The starting design is a 117-residue nanobody (VHH) set against a Streptomyces toxin of the RelE/ParE family, from a type II toxin-antitoxin system. Structures and binding effects alike come from computational prediction, not measurement. Numbering is sequential along each chain, with no antibody scheme applied.

Target: MTYEIIWEPEALAQAERFAKEDPAGVRQVFTAVDHLADDPRPDGAFGSADVLRIHVGVYRVMYEISDQQVRVSVIHLGRVR

Starting design: QVQLVESGGGLVQAGDSLRLSCAASGRESFFLSMGWFRQAPGKERERVASIDWLEKTTDYADSVKGRFTISRDNAKRTLYLQMNTLKPEDTAVYYCAASPSSIKTYWGQGTQVTVSS

Co-folded model of the target and the binder:
Amino acid sequence: MTYEIIWEPEALAQAERFAKEDPAGVRQVFTAVDHLADDPRPDGAFGSADVLRIHVGVYRVMYEISDQQVRVSVIHLGRVR
Amino acid sequence: QVQLVESGGGLVQAGDSLRLSCAASGRESFFLSMGWFRQAPGKERERVASIDWLEKTTDYADSVKGRFTISRDNAKRTLYLQMNTLKPEDTAVYYCAASPSSIKTYWGQGTQVTVSS
């Protein structure tokens, strides 16, 4: 089952801001997020059943899963440290 | 999940211009990259032009530089290709492509462009 990936506007704005200094690192974030389409609860994800976080390099990606709508929504992108 | 629909193709004469459009529909809210590809009979599909949102760059095949212009309208989720000074060598089926990342690409059904001498 393949989940649809939605980037919330705030998360996309955060990605754009980080990309000014670190385009390669942010590109890795987009790749990792796309993998969630086929595996929304990967090993290493942490949080609640429906709101999870993963680390990608120096970034933490926070996302929400709707199994009913078959959707992953990226709601926050932060820098760890 | 995402559908891409191309339009604007047709039969024109050498030296004419055409503008292709590609409308995206579906639940994906963002595409990291978008591009135009073409395939002539008996040839492999080749990239014509691409645009990268993250790096804010465009890229063109050498054969179309200076004649073709790619652009996108994010509000309408539409990709364009302005094709000027068309040549018979530009005859092909033109495909729109869009990717939310480096590992998944959505493709349109294609639109025929035919340039006669």

All three binder loops reach the target. In CDR1, Arg27 pairs with target Glu4, Ser29 hydrogen-bonds to the backbone of target Trp7, and Phe30 and Leu32 rest on the target's own Phe30. In CDR2, Trp53 and Leu54 cover a helical surface, Asp52 and Glu55 pair with target Arg27, and Lys56 pairs with target Glu16. In CDR3, Ser101 and Ile103 meet target Asp34.

## Round 1: Ser101→Tyr and Ile103→Thr

The binder takes Ser101→Tyr and Ile103→Thr, and predicted binding is impaired. Ser101 had hydrogen-bonded to target Asp34, while Ile103 lay against Asp34 and His35. The variant has no reliable pose, so its contacts cannot be read, and neither edit can be blamed alone. Both are dropped.

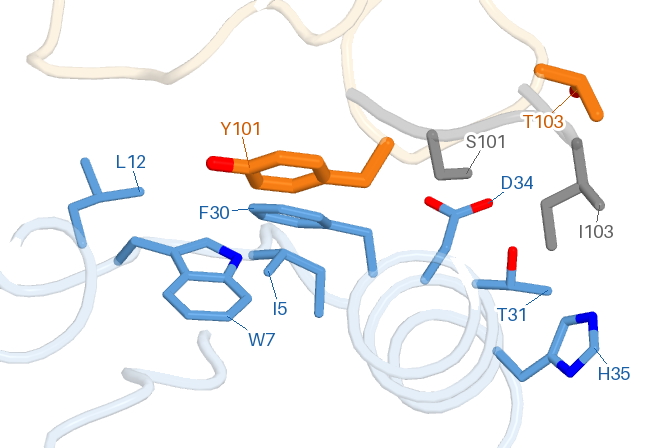
Ser101→Tyr and Ile103→Thr near target Phe30, Asp34 and His35, with old side chains gray, new ones orange and target residues blue. These views use one predicted model apiece and draw its polar contacts as dashes; the text follows the consensus of the predictions, so the two can differ.

## Round 2: Trp53→Lys

With Trp53→Lys, modelled binding deteriorates relative to the best design so far. The CDR2 tryptophan spanned target Leu12, Glu16 and Phe30, and with lysine the complex cannot be placed with confidence. A thin, charged chain is probably a poor substitute for a broad ring on this partly nonpolar surface. Trp53 stays.

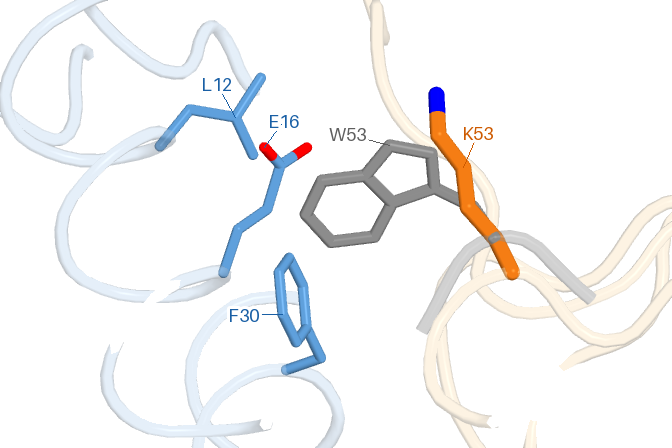
Trp53→Lys beside target Leu12, Glu16 and Phe30.

## Round 3: Glu28→Tyr

Glu28→Tyr is predicted to enhance affinity greatly. The CDR1 glutamate only grazed target residues 4 to 6, whereas tyrosine lies against Ile5 and Asp34 and hydrogen-bonds to Asp34. Binder Arg27 and Ser29 also gain backbone hydrogen bonds with Ile5. Binder Arg27 gives up its Glu4 salt bridge, reaches target Thr2 and escapes the nearby like charge of binder Arg71.

The ring plausibly links the target's strand and helix while seating the loop along the strand, and it removes a negative charge from an acidic neighbourhood. The edit is carried forward.

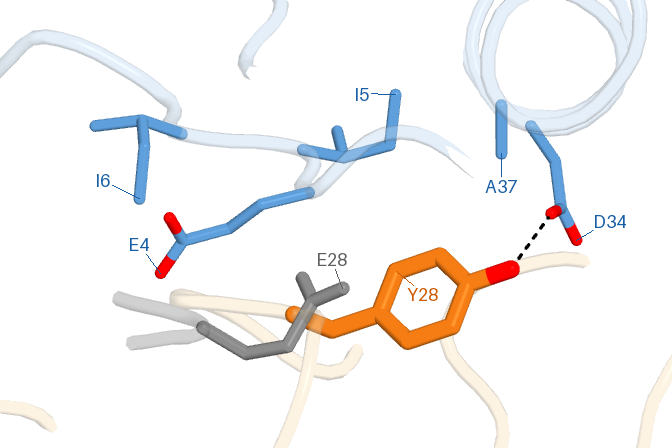
Glu28→Tyr among target Glu4, Ile5, Ile6 and Asp34.

## Round 4: Ser101→Asn

Ser101→Asn likely leaves the binder much looser than the best design so far. Asparagine still touches target Phe30 and hydrogen-bonds to Asp34, but no longer sits snugly against Asp34. Binder Ile103 comes away from Thr31 and Asp34, and Glu55 from Pro23, although binder Arg27 gains a salt bridge to Asp34. Even modest extra bulk seems to unsettle the fit, so serine stays.

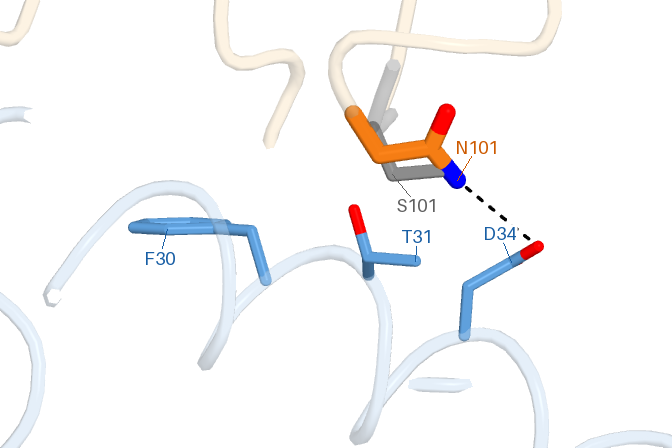
Ser101→Asn with target Phe30, Thr31 and Asp34.

## Round 5: Pro100→Ile

Pro100→Ile is expected to weaken the complex sharply. The CDR3 proline hardly met the target, and isoleucine does reach Asp34. However, binder Ser101 shifts toward Thr31 and loses its Asp34 hydrogen bond, and both it and Trp53 leave target Phe30. Proline restricts the backbone, so it may serve to hold its neighbour in place. It is retained.

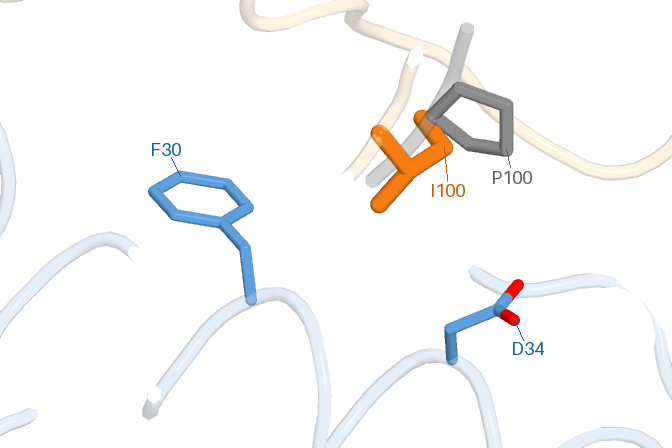
Pro100→Ile near target Phe30 and Asp34.

## Round 6: Ser101→Trp

The edit is Ser101→Trp, and what follows is a large predicted loss of binding. Serine fitted against target Phe30 and Asp34, while tryptophan yields no trustworthy pose. Together with the asparagine and tyrosine variants, this suggests a space too tight for larger side chains. The edit is discarded.

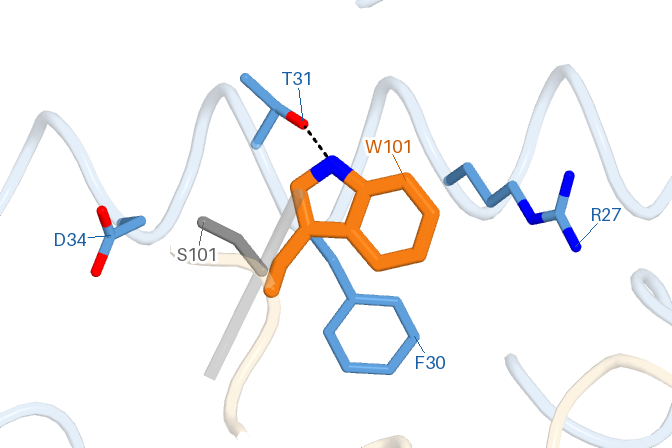
Ser101→Trp facing target Arg27, Phe30, Thr31 and Asp34.

## Round 7: Leu54→Ile and Lys104→Arg

With Leu54→Ile and Lys104→Arg, computed binding improves over the best design so far. Position 54 in CDR2 keeps target Val26 and Arg27 and trades Ala19 for Pro23. In CDR3, arginine forms salt bridges to target Asp34 and Asp38, as lysine did. Isoleucine may fit the helix better, or arginine's broader charged group may suit the aspartates, but this round cannot separate them. Both edits are carried forward.

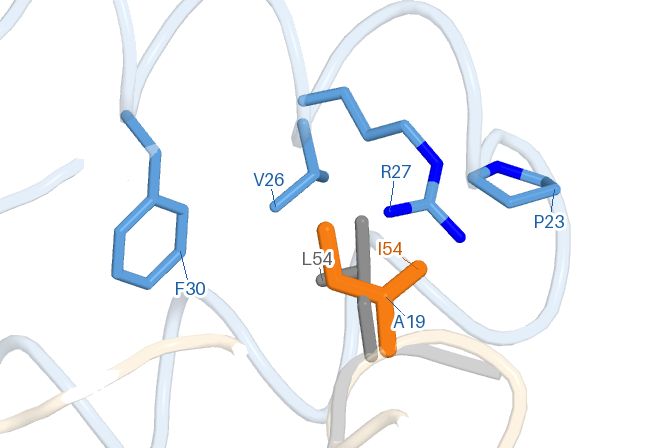
Leu54→Ile beside target Ala19, Pro23, Val26 and Arg27.

## Round 8: Asp52→Tyr

Asp52→Tyr is predicted to preserve affinity. The CDR2 aspartate's salt bridge to target Arg27 disappears, and tyrosine finds no lasting contact. Binder Glu55 also pairs with that arginine, which may make Asp52 dispensable. With nothing gained, aspartate stays.

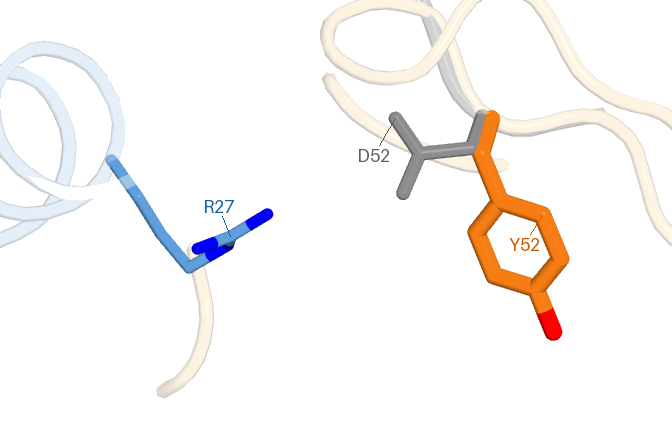
Asp52→Tyr near target Arg27.

## Round 9: Phe30→Leu

Phe30→Leu likely makes the binder far looser. Leucine keeps target Leu12 and Phe30 but no longer reaches Trp7, and binder Ser101 loses touch with target Phe30. Binder Arg27 gains a hydrogen bond to the Thr2 backbone, evidently too little to compensate. This hydrophobic cluster seems to need the reach of a flat ring, and phenylalanine is kept.

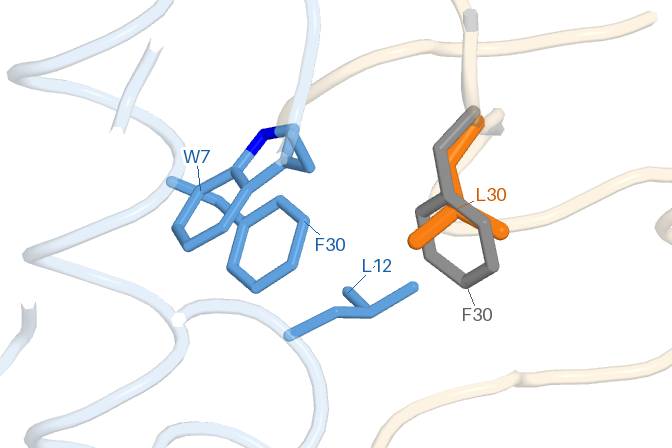
Binder Phe30→Leu against target Trp7, Leu12 and Phe30.

## Round 10: Gly26→Ser and Leu32→Lys

Together, Gly26→Ser and Leu32→Lys are expected to weaken the complex substantially. Serine adds a hydrogen bond to target Glu4, which glycine only brushed. Position 32 moves from target Phe30 to target Arg27. Binder Asp52 loses its salt bridge to that arginine, and Ser101 leaves target Phe30 as Ile54 moves onto it.

Placing a positive charge beside an arginine is a plausible cause, but losing glycine's flexibility could also matter. Neither edit is kept.

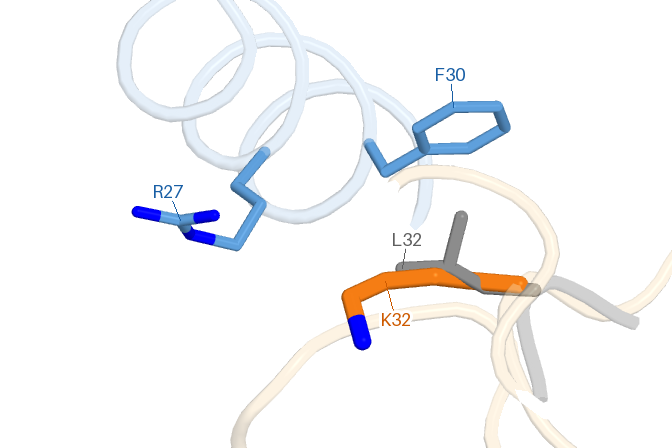
Leu32→Lys beside target Arg27 and Phe30.

## Round 11: Ser29→Thr and Trp53→Lys

The binder receives Ser29→Thr and Trp53→Lys, and predicted binding is severely impaired. Threonine keeps the contacts with target Ile6 and Trp7 but loses the backbone hydrogen bond to Ile5. Lysine holds none of tryptophan's contacts with Leu12, Ala15, Glu16 and Phe30, and binder Ile54 slips from Val26 to Ala19. The lysine was already unfavorable alone in round 2, while threonine's share is unknown. Both are dropped.

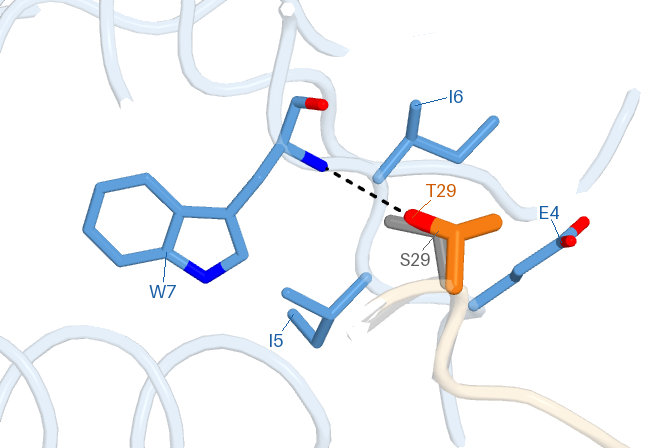
Ser29→Thr along target Glu4, Ile5, Ile6 and Trp7.

## Round 12: Leu32→Ile

With Leu32→Ile, modelled binding improves on the best design so far. Either side chain rests on target Phe30, so the contacts do not explain the gain. Branching nearer the backbone might steady CDR1 or fit the ring more closely. The edit is carried forward.

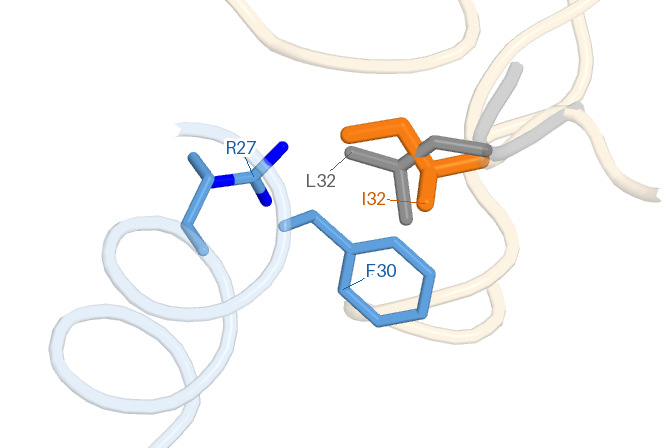
Leu32→Ile next to target Arg27 and Phe30.

## Round 13: Ser29→Asp

Ser29→Asp is predicted to be neutral for affinity. Like serine, aspartate touches target Ile6 and hydrogen-bonds to the backbone of Ile5 and Trp7. Either small polar residue apparently serves this strand edge, and serine stays.

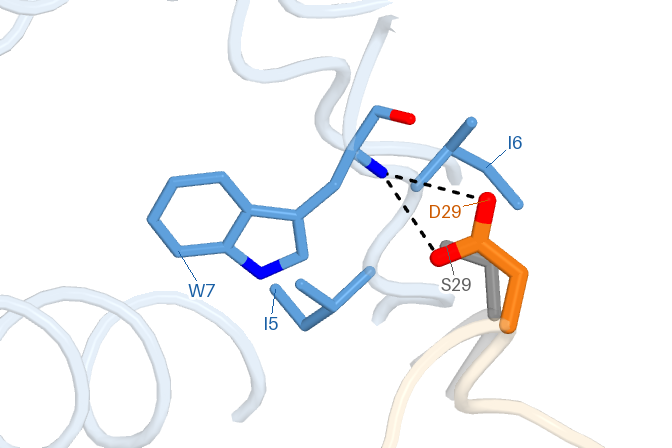
Ser29→Asp along target Ile5, Ile6 and Trp7.

## Round 14: Arg27→Ser and Lys56→Asn

With Arg27→Ser and Lys56→Asn, the binder is likely on par with the best design so far. Serine gives up contact with target Thr2 and Glu4 but keeps the backbone hydrogen bond to Ile5, which needs no particular side chain. Asparagine loses lysine's hold on target Glu16. The lost contacts appear to add little, and neither edit is adopted.

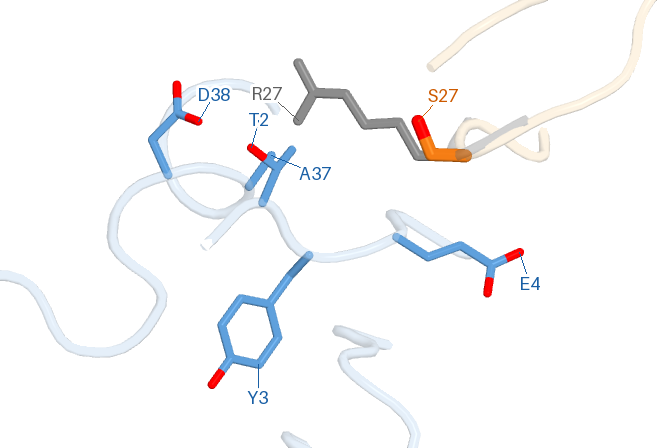
Binder Arg27→Ser near target Thr2, Tyr3 and Glu4.

## Round 15: Ile54→Val

Ile54→Val is expected to leave the strength of the complex about the same. The shorter side chain loses target Val26 but still meets Pro23 and Arg27, which seems to be enough. Isoleucine stays.

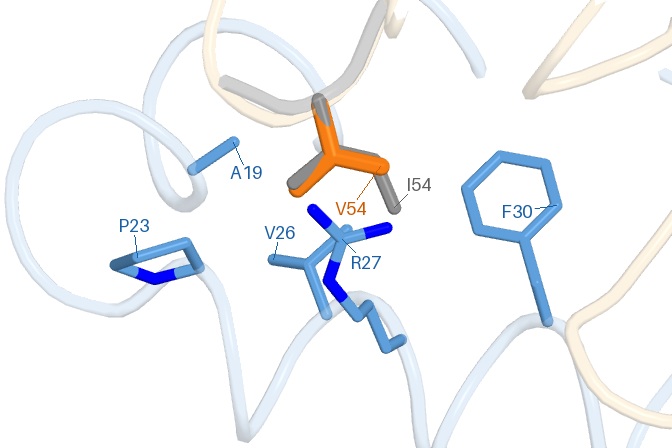
Ile54→Val beside target Pro23, Val26 and Arg27.

## Round 16: Lys56→Ser

The edit is Lys56→Ser, with no net effect on predicted binding. As in round 14, the salt bridge to target Glu16 goes and nothing replaces it. Charge pairs exposed to water often contribute little, which may be the case here. Lysine is retained.

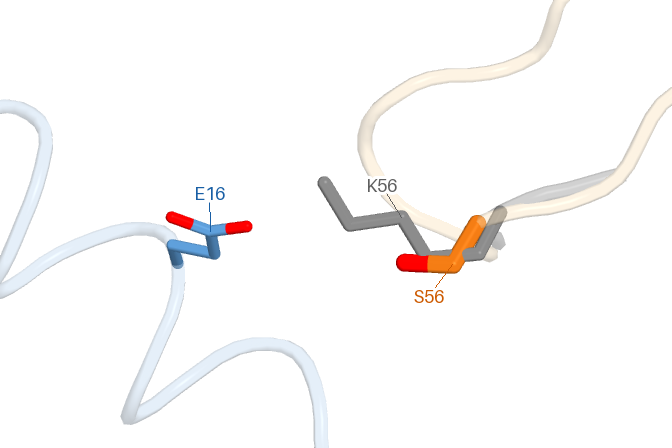
Lys56→Ser near target Glu16.

## Round 17: Phe30→Tyr

With Phe30→Tyr, computed binding deteriorates against the best design so far. Tyrosine still touches target Leu12 but loses target Phe30. Its hydroxyl probably fits poorly in the nonpolar cluster and shifts the ring. Considering leucine too, the site appears to favor a side chain that is both aromatic and nonpolar. Phenylalanine stays.

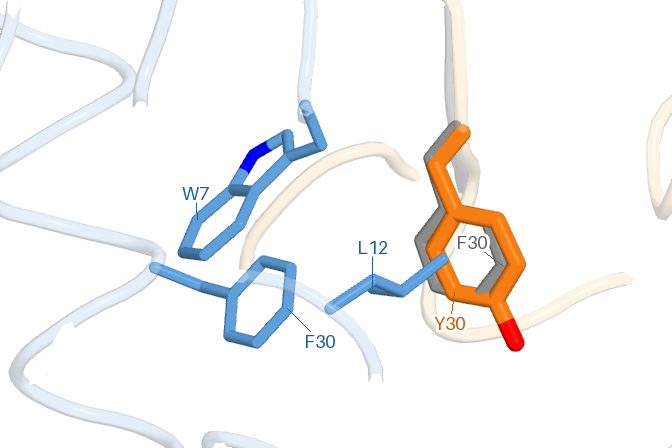
Binder Phe30→Tyr against target Trp7, Leu12 and Phe30.

## The overall best design

The best design comes from round 12 and carries Glu28→Tyr, Leu32→Ile, Leu54→Ile and Lys104→Arg. It is predicted to bind far better than the start, with a confidently modelled interface.

Final design: QVQLVESGGGLVQAGDSLRLSCAASGRYSFFISMGWFRQAPGKERERVASIDWIEKTTDYADSVKGRFTISRDNAKRTLYLQMNTLKPEDTAVYYCAASPSSIRTYWGQGTQVTVSS

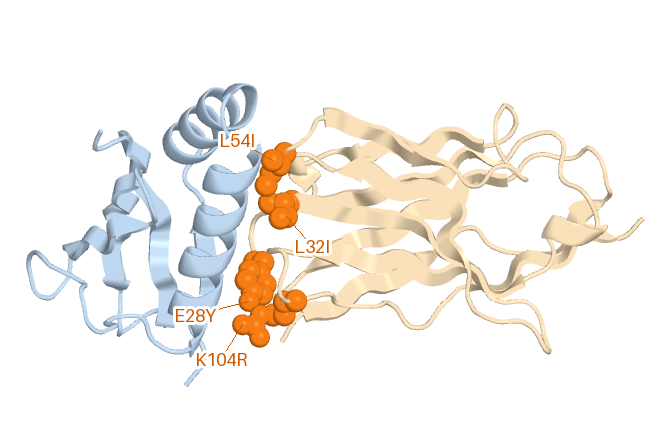
The final complex, with the target pale blue, the binder pale orange and side chains that differ from the start as orange spheres.

## What this target wants

The predictions favor nonpolar cover around target Leu12 and Phe30, supplied by binder Phe30, Trp53 and Ile32. Ile or Val at binder position 54 suits the adjoining helix. Along the target's strand, they favor backbone pairing with Ile5, a small polar residue at binder position 29, and Tyr28 reaching across to Asp34. In CDR3, they favor Pro100 followed by a small Ser101, with Arg104 facing target Asp34 and Asp38, though arginine's advantage over lysine is never isolated.

The models disfavor enlarging binder position 101, replacing Pro100 with isoleucine, putting lysine at 53, and shrinking binder Phe30 or giving it a hydroxyl. Lysine at 32 is suspect, but is tried only alongside another edit. The salt bridges from binder Asp52 and Lys56 can each be lost at little predicted cost, so close fit around target Phe30 and Asp34 appears to matter more than those charge pairs.